Side-chain swaps in a minibinder against a YaeF/YiiX amidase

The target, a permuted papain-like amidase (YaeF/YiiX, family C92) from Paenibacillaceae, or possibly one domain of it: MAKYPGTAIEMKAGDVLYSKKSLSTYFVGHVAIVGKSLNVYHAYPYGPGRTEGIDTYVASFANGDTISILRRGDGGTEAGVWAKNHINDIEKYYFNMDLDNVKLNYCSKFVWQAYIYAYNIDISDRNLTLKSRATHIYPDQIRDSSKLSLQGSIKVKK

The starting binder, 91 residues long: QSLSELLKELAEDLIRKIKELLEKLKKGELTEEDIVDAFESFLRKSDRTYLKVPEEDKEKFKKIVMYFNEFMMKDAVVIAYLFKEQQKAKQ

Co-folded model of the target and the binder:
């Protein structure tokens, strides 16, 4: 059974990986989502969408960084599948305010979209829908979601 | 409040935040948290400002704000680079 590096935590589809606000996490912090194949999917500033293995994802962080592992109790496979199916639809990294725009995206909106499209749940805990007023989704709102439970953390060692 | 007044307010906030970061950098007082907080604070202000925009102007606001957000991010990246160079020089 595949486990997160340096942990006893089994990897599961739909897991959300959270990193705190810093200069290396594009100021607002960063989130990514794990798919059924256990690849990691995320939007980031220097490519539109990125797919990579967990070891490559962890290696992109600095020694001493932590990555929090968040999980939906009822499962997250369909959100992980959505992310795989739409990661290549991202055309540009932009803090676009339209919640249903996949082409102009950023890390937290993409992960939020995975959960809203798959389960019709708002993991930002703001009672948002795809048709809500325009706004931004922030990584720390996903970290604090009542819909996700902290499983543990990866401590990056180099 | 008119679209132009709201955009002016947002532009002034953007300029103010960048100037404050640069002043702290000059004084050797800048922190990582200052840069991070300035950027996120600007994004959150753009969210609150959107709620004040007249309905007929909301699409125009969203397009213009994307440019403000991009400008703020690029400036934050440059300031972060200069901050890191300043820290290295202190080593």
């Amino acid at each position: 059974m595949a486990k997160y590096p340096g942990t006893a935590i089994e990897m599961k589809a739909g897991d959300v990986l959270y990193s705190k606000k810093s200069l290396s996490t594009y100021f607002v912090g960063h989130v990514a989502i794990v798919g059924k194949s256990l690849n990691v999917y995320h939007a980031y500033p220097y490519g539109p969408g990125r797919t990579e293995g967990i070891d490559t994802y962890v290696a992109s962080f600095a020694n001493g960084d932590t990555i929090s592992i968040l999980r939906r109790g009822d499962g997250g496979t369909e959100a992980g599948v959505w992310a795989k199916n739409h990661i290549n639809d991202i055309e540009k990294y932009y803090f676009n305010m339209d919640l249903d725009n996949v082409k102009l995206n950023y890390c937290s909106k993409f992960v939020w979209q995975a959960y809203i499209y798959a389960y019709n749940i708002d993991i930002s805990d703001r009672n948002l829908t795809l048709k809500s007023r325009a706004t931004h989704i922030y990584p720390d709102q996903i970290r604090d979601s009542s819909k996700l439970s902290l499983q543990g953390s990866i401590k990056v060692k180099k | 409040q008119s679209l132009s007044e709201l955009l002016k307010e947002l532009a002034e906030d953007l300029i103010r935040k960048i100037k404050e970061l640069l002043e702290k950098l000059k004084k050797g007082e800048l922190t990582e948290e200052d840069i991070v907080d300035a950027f996120e604070s600007f994004l959150r202000k753009s969210d609150r400002t959107y709620l004040k925009v007249p309905e007929e102007d909301k699409e125009k606001f969203k397009k213009i704000v994307m440019y403000f957000n991009e400008f703020m991010m690029k400036d934050a990246v440059v300031i972060a680079y200069l901050f890191k160079e300043q820290q290295k020089a202190k080593q």

The site consisted mostly of target loops. Binder helices 2 and 3 covered a hydrophobic stretch formed by the target's L23, F27, V28 and F95. Helix 2 also ran past target K21, H136, Y138 and D140, while helix 3 met Y93, Y94 and N96 through D98. All structures and outcomes here were computed, not measured in an assay. Each mutant was compared with its parent, the best design up to that point.

Incorporating E40N/E70G/A80L reduced predicted affinity. On helix 2, N40 traded a salt bridge with target K21 for a hydrogen bond to the backbone of target F27. On helix 3, G70 gave up hydrogen bonding and packing with target Y94, while L80 stayed against target L23. Glycine also tends to loosen helices, but no swap could be blamed individually.

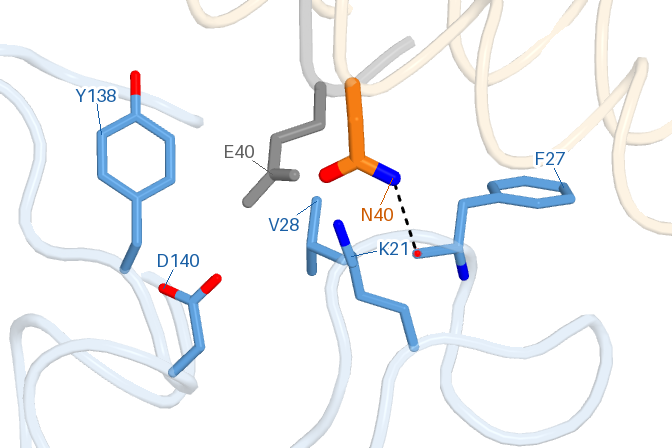
E40N near target K21, F27 and Y138, with the old side chain gray, the new one orange and target residues blue. These views use one predicted model apiece and draw its polar contacts as dashes; some don't hold up in repeat predictions, and the text doesn't count them.

With E32K/L43A/D47N, predicted binding went down sharply. In the parent, these helix 2 residues had touched target S22 and L23, F95 and Y138, and H136 and Y138, respectively. The mutant could not be placed reliably on the target, so its contacts were unknown.

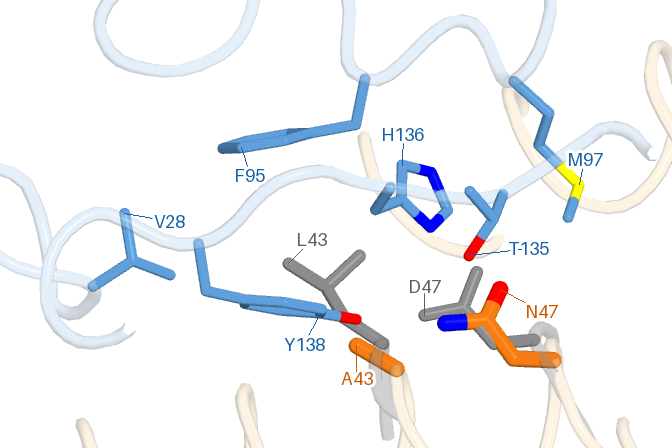
D47N and L43A laid onto the parent's pose, near target F95, H136 and Y138.

Swapping in L43T left a much weaker predicted binder. Leucine had packed against target F95 and Y138. Threonine still touched F95 and hydrogen-bonded to Y138, but no longer packed on that ring. A short, polar, beta-branched side chain apparently could not replace leucine between these aromatics.

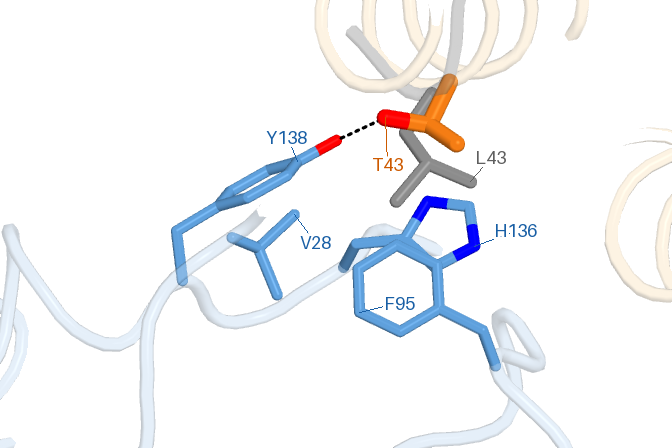
L43T among target V28, F95, H136 and Y138.

When L43Q/F61L/E70A was adopted, the target was predicted to be held far more weakly, and no dependable pose emerged. The swaps put an amide at the aromatic contact, shrank a helix 3 residue that had only grazed target M97, and removed the carboxylate facing target Y94. Their separate effects were unresolved.

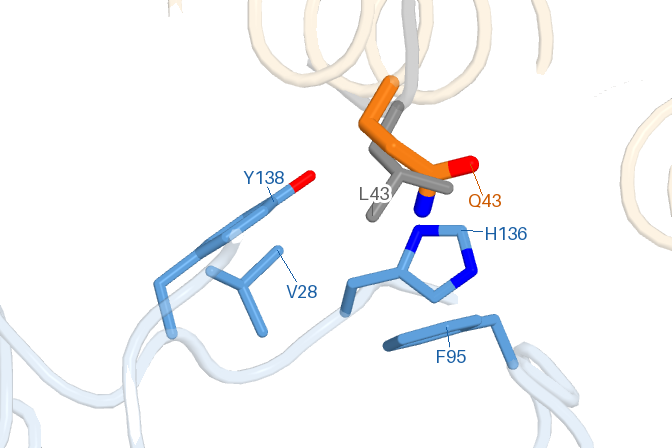
L43Q laid onto the parent's pose, near target F95 and Y138.

After the binder underwent L43I/L51F/K84E, its complex was expected to form less readily. I43 packed on target H136 and Y138 but lost F95, suggesting that shape mattered as well as hydrophobicity. The other swaps may have contributed: F51 lost a faint contact with target R133, and E84 reversed a charge while staying on target L23.

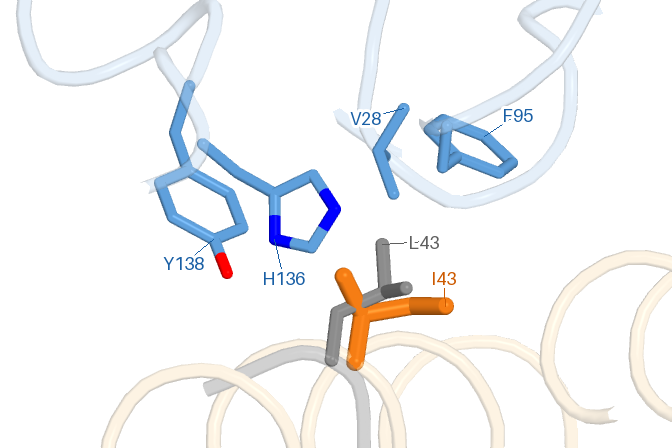
L43I beside target F95, H136 and Y138.

In the M66D mutant, predicted recognition of the target was about equal to the parent's. Methionine on helix 3 had packed against target Y94, N96 and L104. Aspartate kept Y94, lost L104 and hydrogen-bonded to N96, perhaps making up for the lost packing. The swap was not kept.

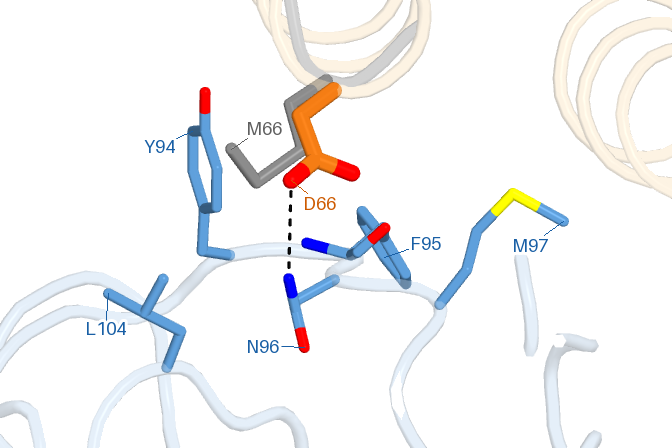
M66D beside target Y94, N96 and L104.

Incorporating E70D boosted predicted affinity. The shorter acid still packed on target Y94 but lost the hydrogen bond to it. Elsewhere, binder L43 gained contact with target H136, while binder E40 and N69 stopped packing on target Y138 and F95, respectively. These shifts did not clearly explain the gain. This mutant became the parent.

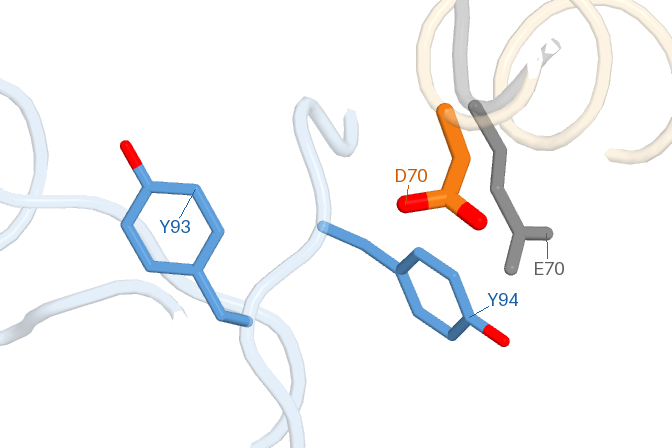
E70D next to target Y93 and Y94.

With F39A/L43A/D70L, predicted binding fell steeply, and the pose became uncertain. Binder F39 had covered target F27, V28 and F95, one helical turn from L43. Cutting both to alanine plausibly hollowed out the hydrophobic center, although replacing the acid beside target Y94 could also have mattered.

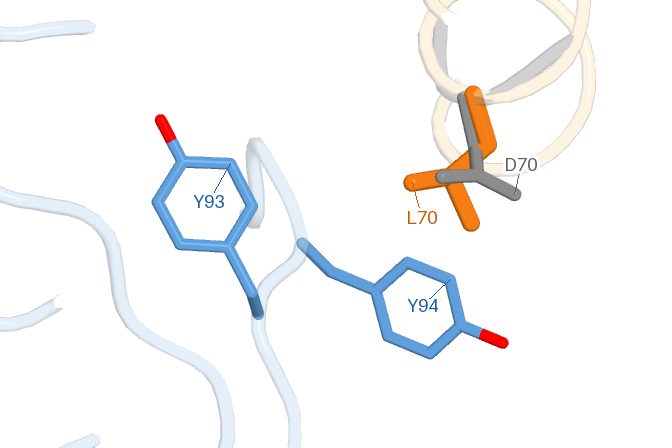
D70L laid onto the parent's pose, next to target Y93 and Y94.

Swapping in F39M gave a roughly equal predicted binder. Methionine kept target F27 and F95 but lost V28, while binder N69 and A80 picked up contacts with F95 and F27, respectively. A large, flexible hydrophobe seemed able to stand in for the ring. The parent retained F39.

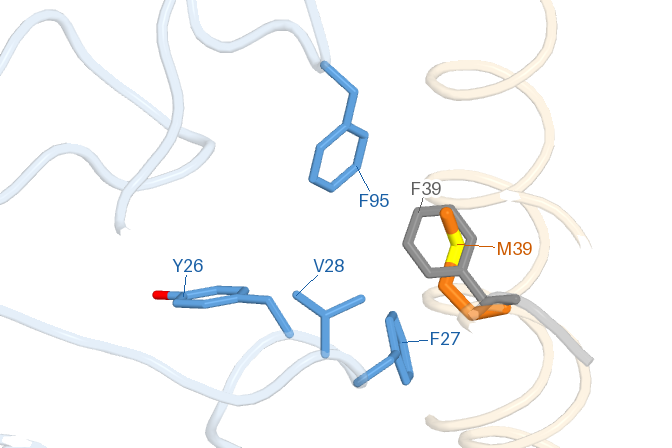
F39M against target F27, V28 and F95.

Once L43N/V65A/D70L was adopted, the modelled hold on the target was much weaker, with no trustworthy pose. Binder V65 had only brushed target M97. Placing a small polar group at 43 echoed L43T, but the accompanying swaps prevented a firm attribution.

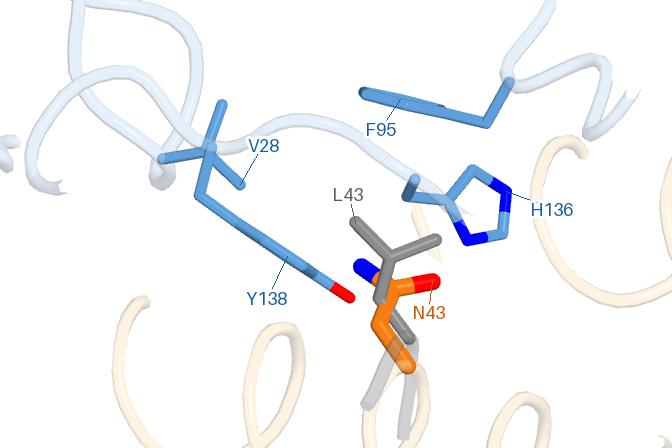
L43N laid onto the parent's pose, near target F95, H136 and Y138.

When the binder underwent V36F/L43I/A80L, the complex was predicted to form far less readily. I43 kept leucine's partners, F36 on helix 2 added target L23 to K21, S22 and F27, and L80 added target F27. Binder E32, however, lost its contacts with target S22 and L23, including a hydrogen bond to the L23 backbone. The added bulk may have crowded this loop, and new contacts did not guarantee a better fit.

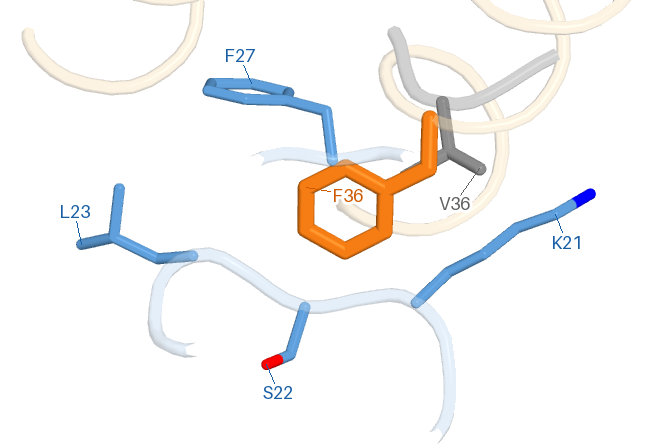
V36F against target K21, S22, L23 and F27.

In the A76M mutant, computed recognition was close to the parent's. Like alanine, methionine at this helix 3 position packed only on target F27. There appeared to be room for a longer side chain but little reward for it, and A76 stayed.

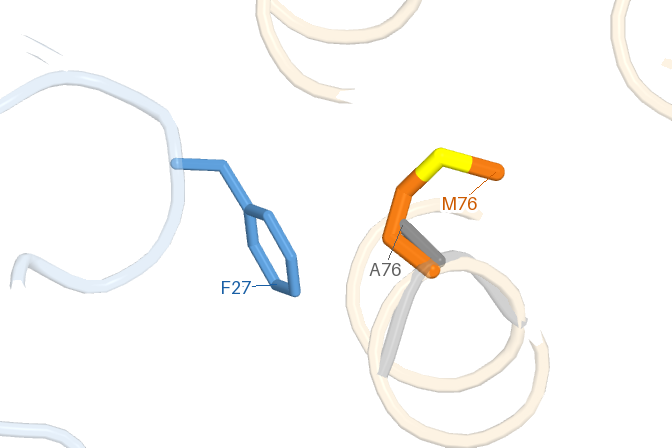
A76M beside target F27.

Incorporating Y50M did not appreciably alter predicted affinity. Methionine on helix 2 packed against target M97 and A134 as tyrosine had, suggesting that neither the ring nor its hydroxyl was essential. The parent was unchanged.

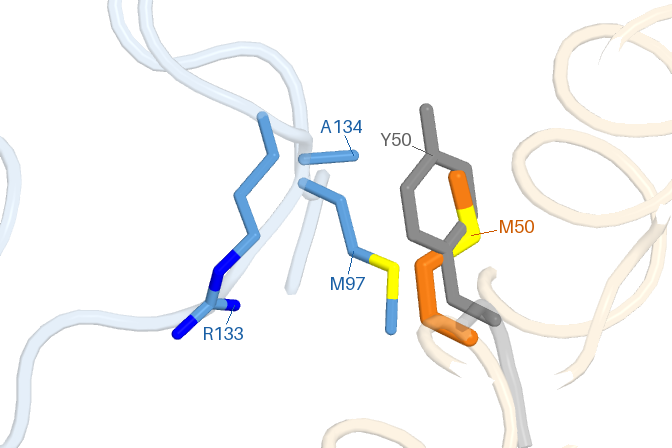
Y50M near target M97, R133 and A134.

With E32V/L51I/D70E, predicted binding went down. V32 still touched target L23 but lost S22 and the hydrogen bond to the L23 backbone, while I51 remained marginal at target R133. E70 restored the hydrogen bond to target Y94, yet it also undid the earlier favorable swap, which may account for some or all of the decline.

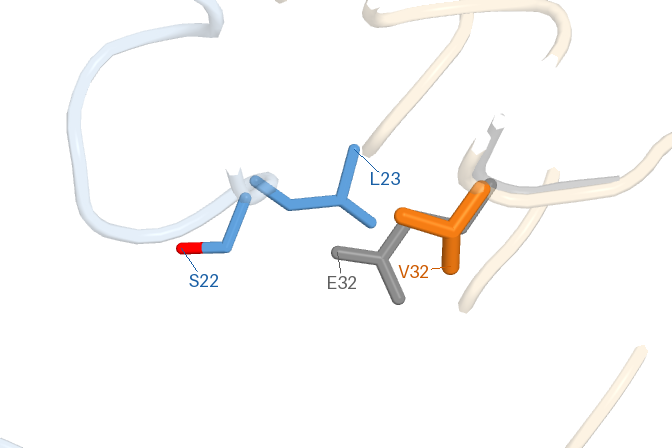
E32V beside target S22 and L23.

Swapping in E40N/K62R/K84H left the binder about as strong in prediction, and none of the swaps was kept. N40 again exchanged the salt bridge with target K21 for a hydrogen bond to the F27 backbone, so that bridge looked dispensable in this setting. R62 on helix 3 preserved the salt bridge with target D98 but approached the like-charged R133. H84 drew back from target L23.

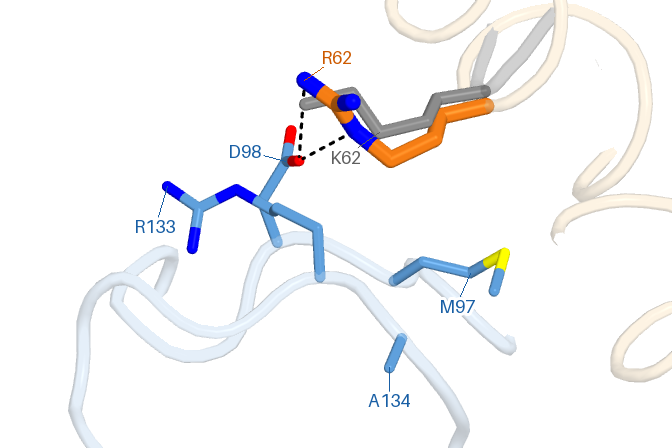
K62R near target M97, D98, R133 and A134.

When L43F/R44E/V65A was adopted, the target was expected to be held far more weakly. F43 retained leucine's partners, and A65 lost only a glancing contact. E44 on helix 2 gave up arginine's salt bridge with target D140 and nearly all contact with Y138. Placing an acid near D140 was a plausible cause, though the larger ring at 43 could have shared the blame.

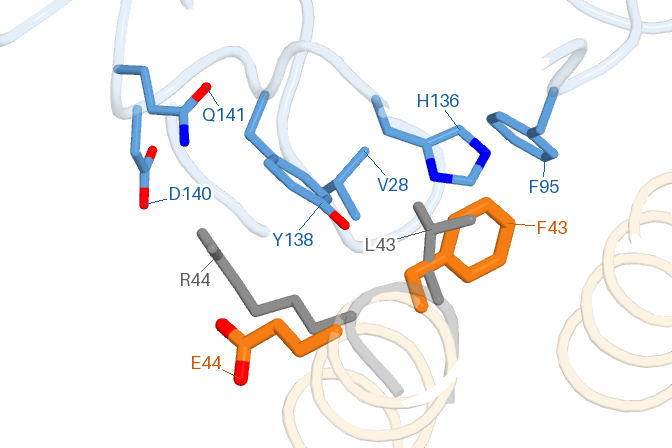
L43F and R44E near target F95, Y138 and D140.

After the binder underwent V36I/M66D/M73F, its complex was predicted to form more readily, and this mutant became the parent. I36 kept valine's contacts with target K21, S22 and F27. D66 lost target L104 but hydrogen-bonded to N96 and the M97 backbone. F73 on helix 3 kept methionine's partners, target F27, P45, Y93 and F95, and added Y26. A ring plausibly suited this aromatic cluster, and M66D alone had been neutral in the earlier parent, but the gain could be assigned only to the combination.

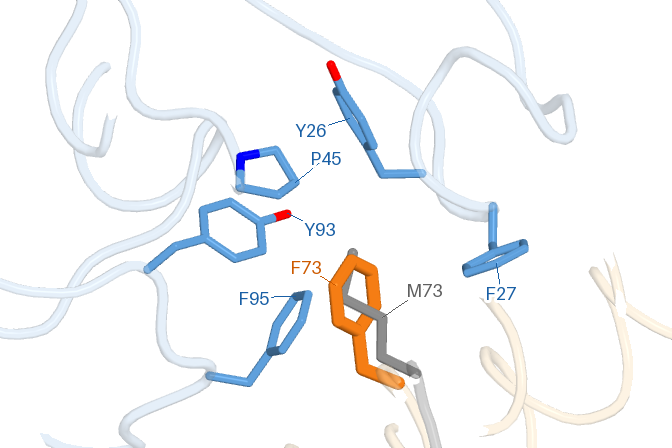
M73F among target Y26, F27, P45, Y93 and F95.

The best design overall was V36I/M66D/E70D/M73F, with a confidently modelled interface and better predicted binding than the start: QSLSELLKELAEDLIRKIKELLEKLKKGELTEEDIIDAFESFLRKSDRTYLKVPEEDKEKFKKIVDYFNDFMFKDAVVIAYLFKEQQKAKQ

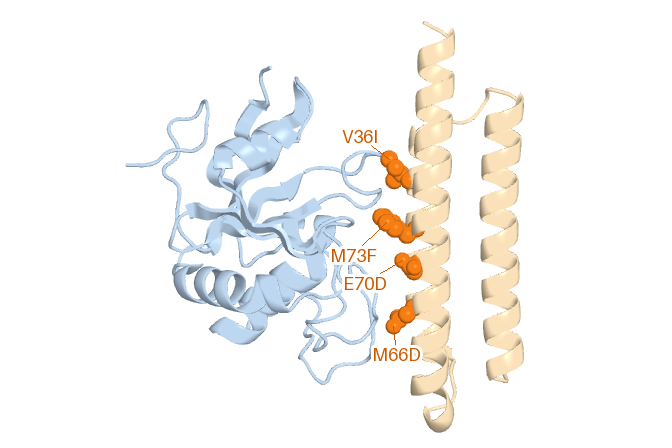
The final complex, with the target pale blue, the binder pale orange and the side chains that differ from the start as orange spheres.

For this target, the predictions favored a hydrophobic center over F27, V28 and F95. That meant phenylalanine or methionine at binder position 39, leucine at 43 and, in the best combination, isoleucine at 36 and phenylalanine at 73. Every mutant that replaced L43 fared worse, although only threonine was tested alone. Binder positions 50 and 76 accepted methionine without benefit.

Around that center, the predictions favored aspartate over glutamate at binder position 70, against target Y94, and tolerated aspartate at 66, beside target N96. The best design also kept E32 at the target's L23 backbone, R44 opposite D140, D47 at H136 and Y138, and K62 opposite D98, none of them tested singly. The predictions argued most clearly against a small polar residue at 43. On weaker evidence from combined swaps, they also discouraged an acid at 44 and bulky side chains at 36 and 80 together.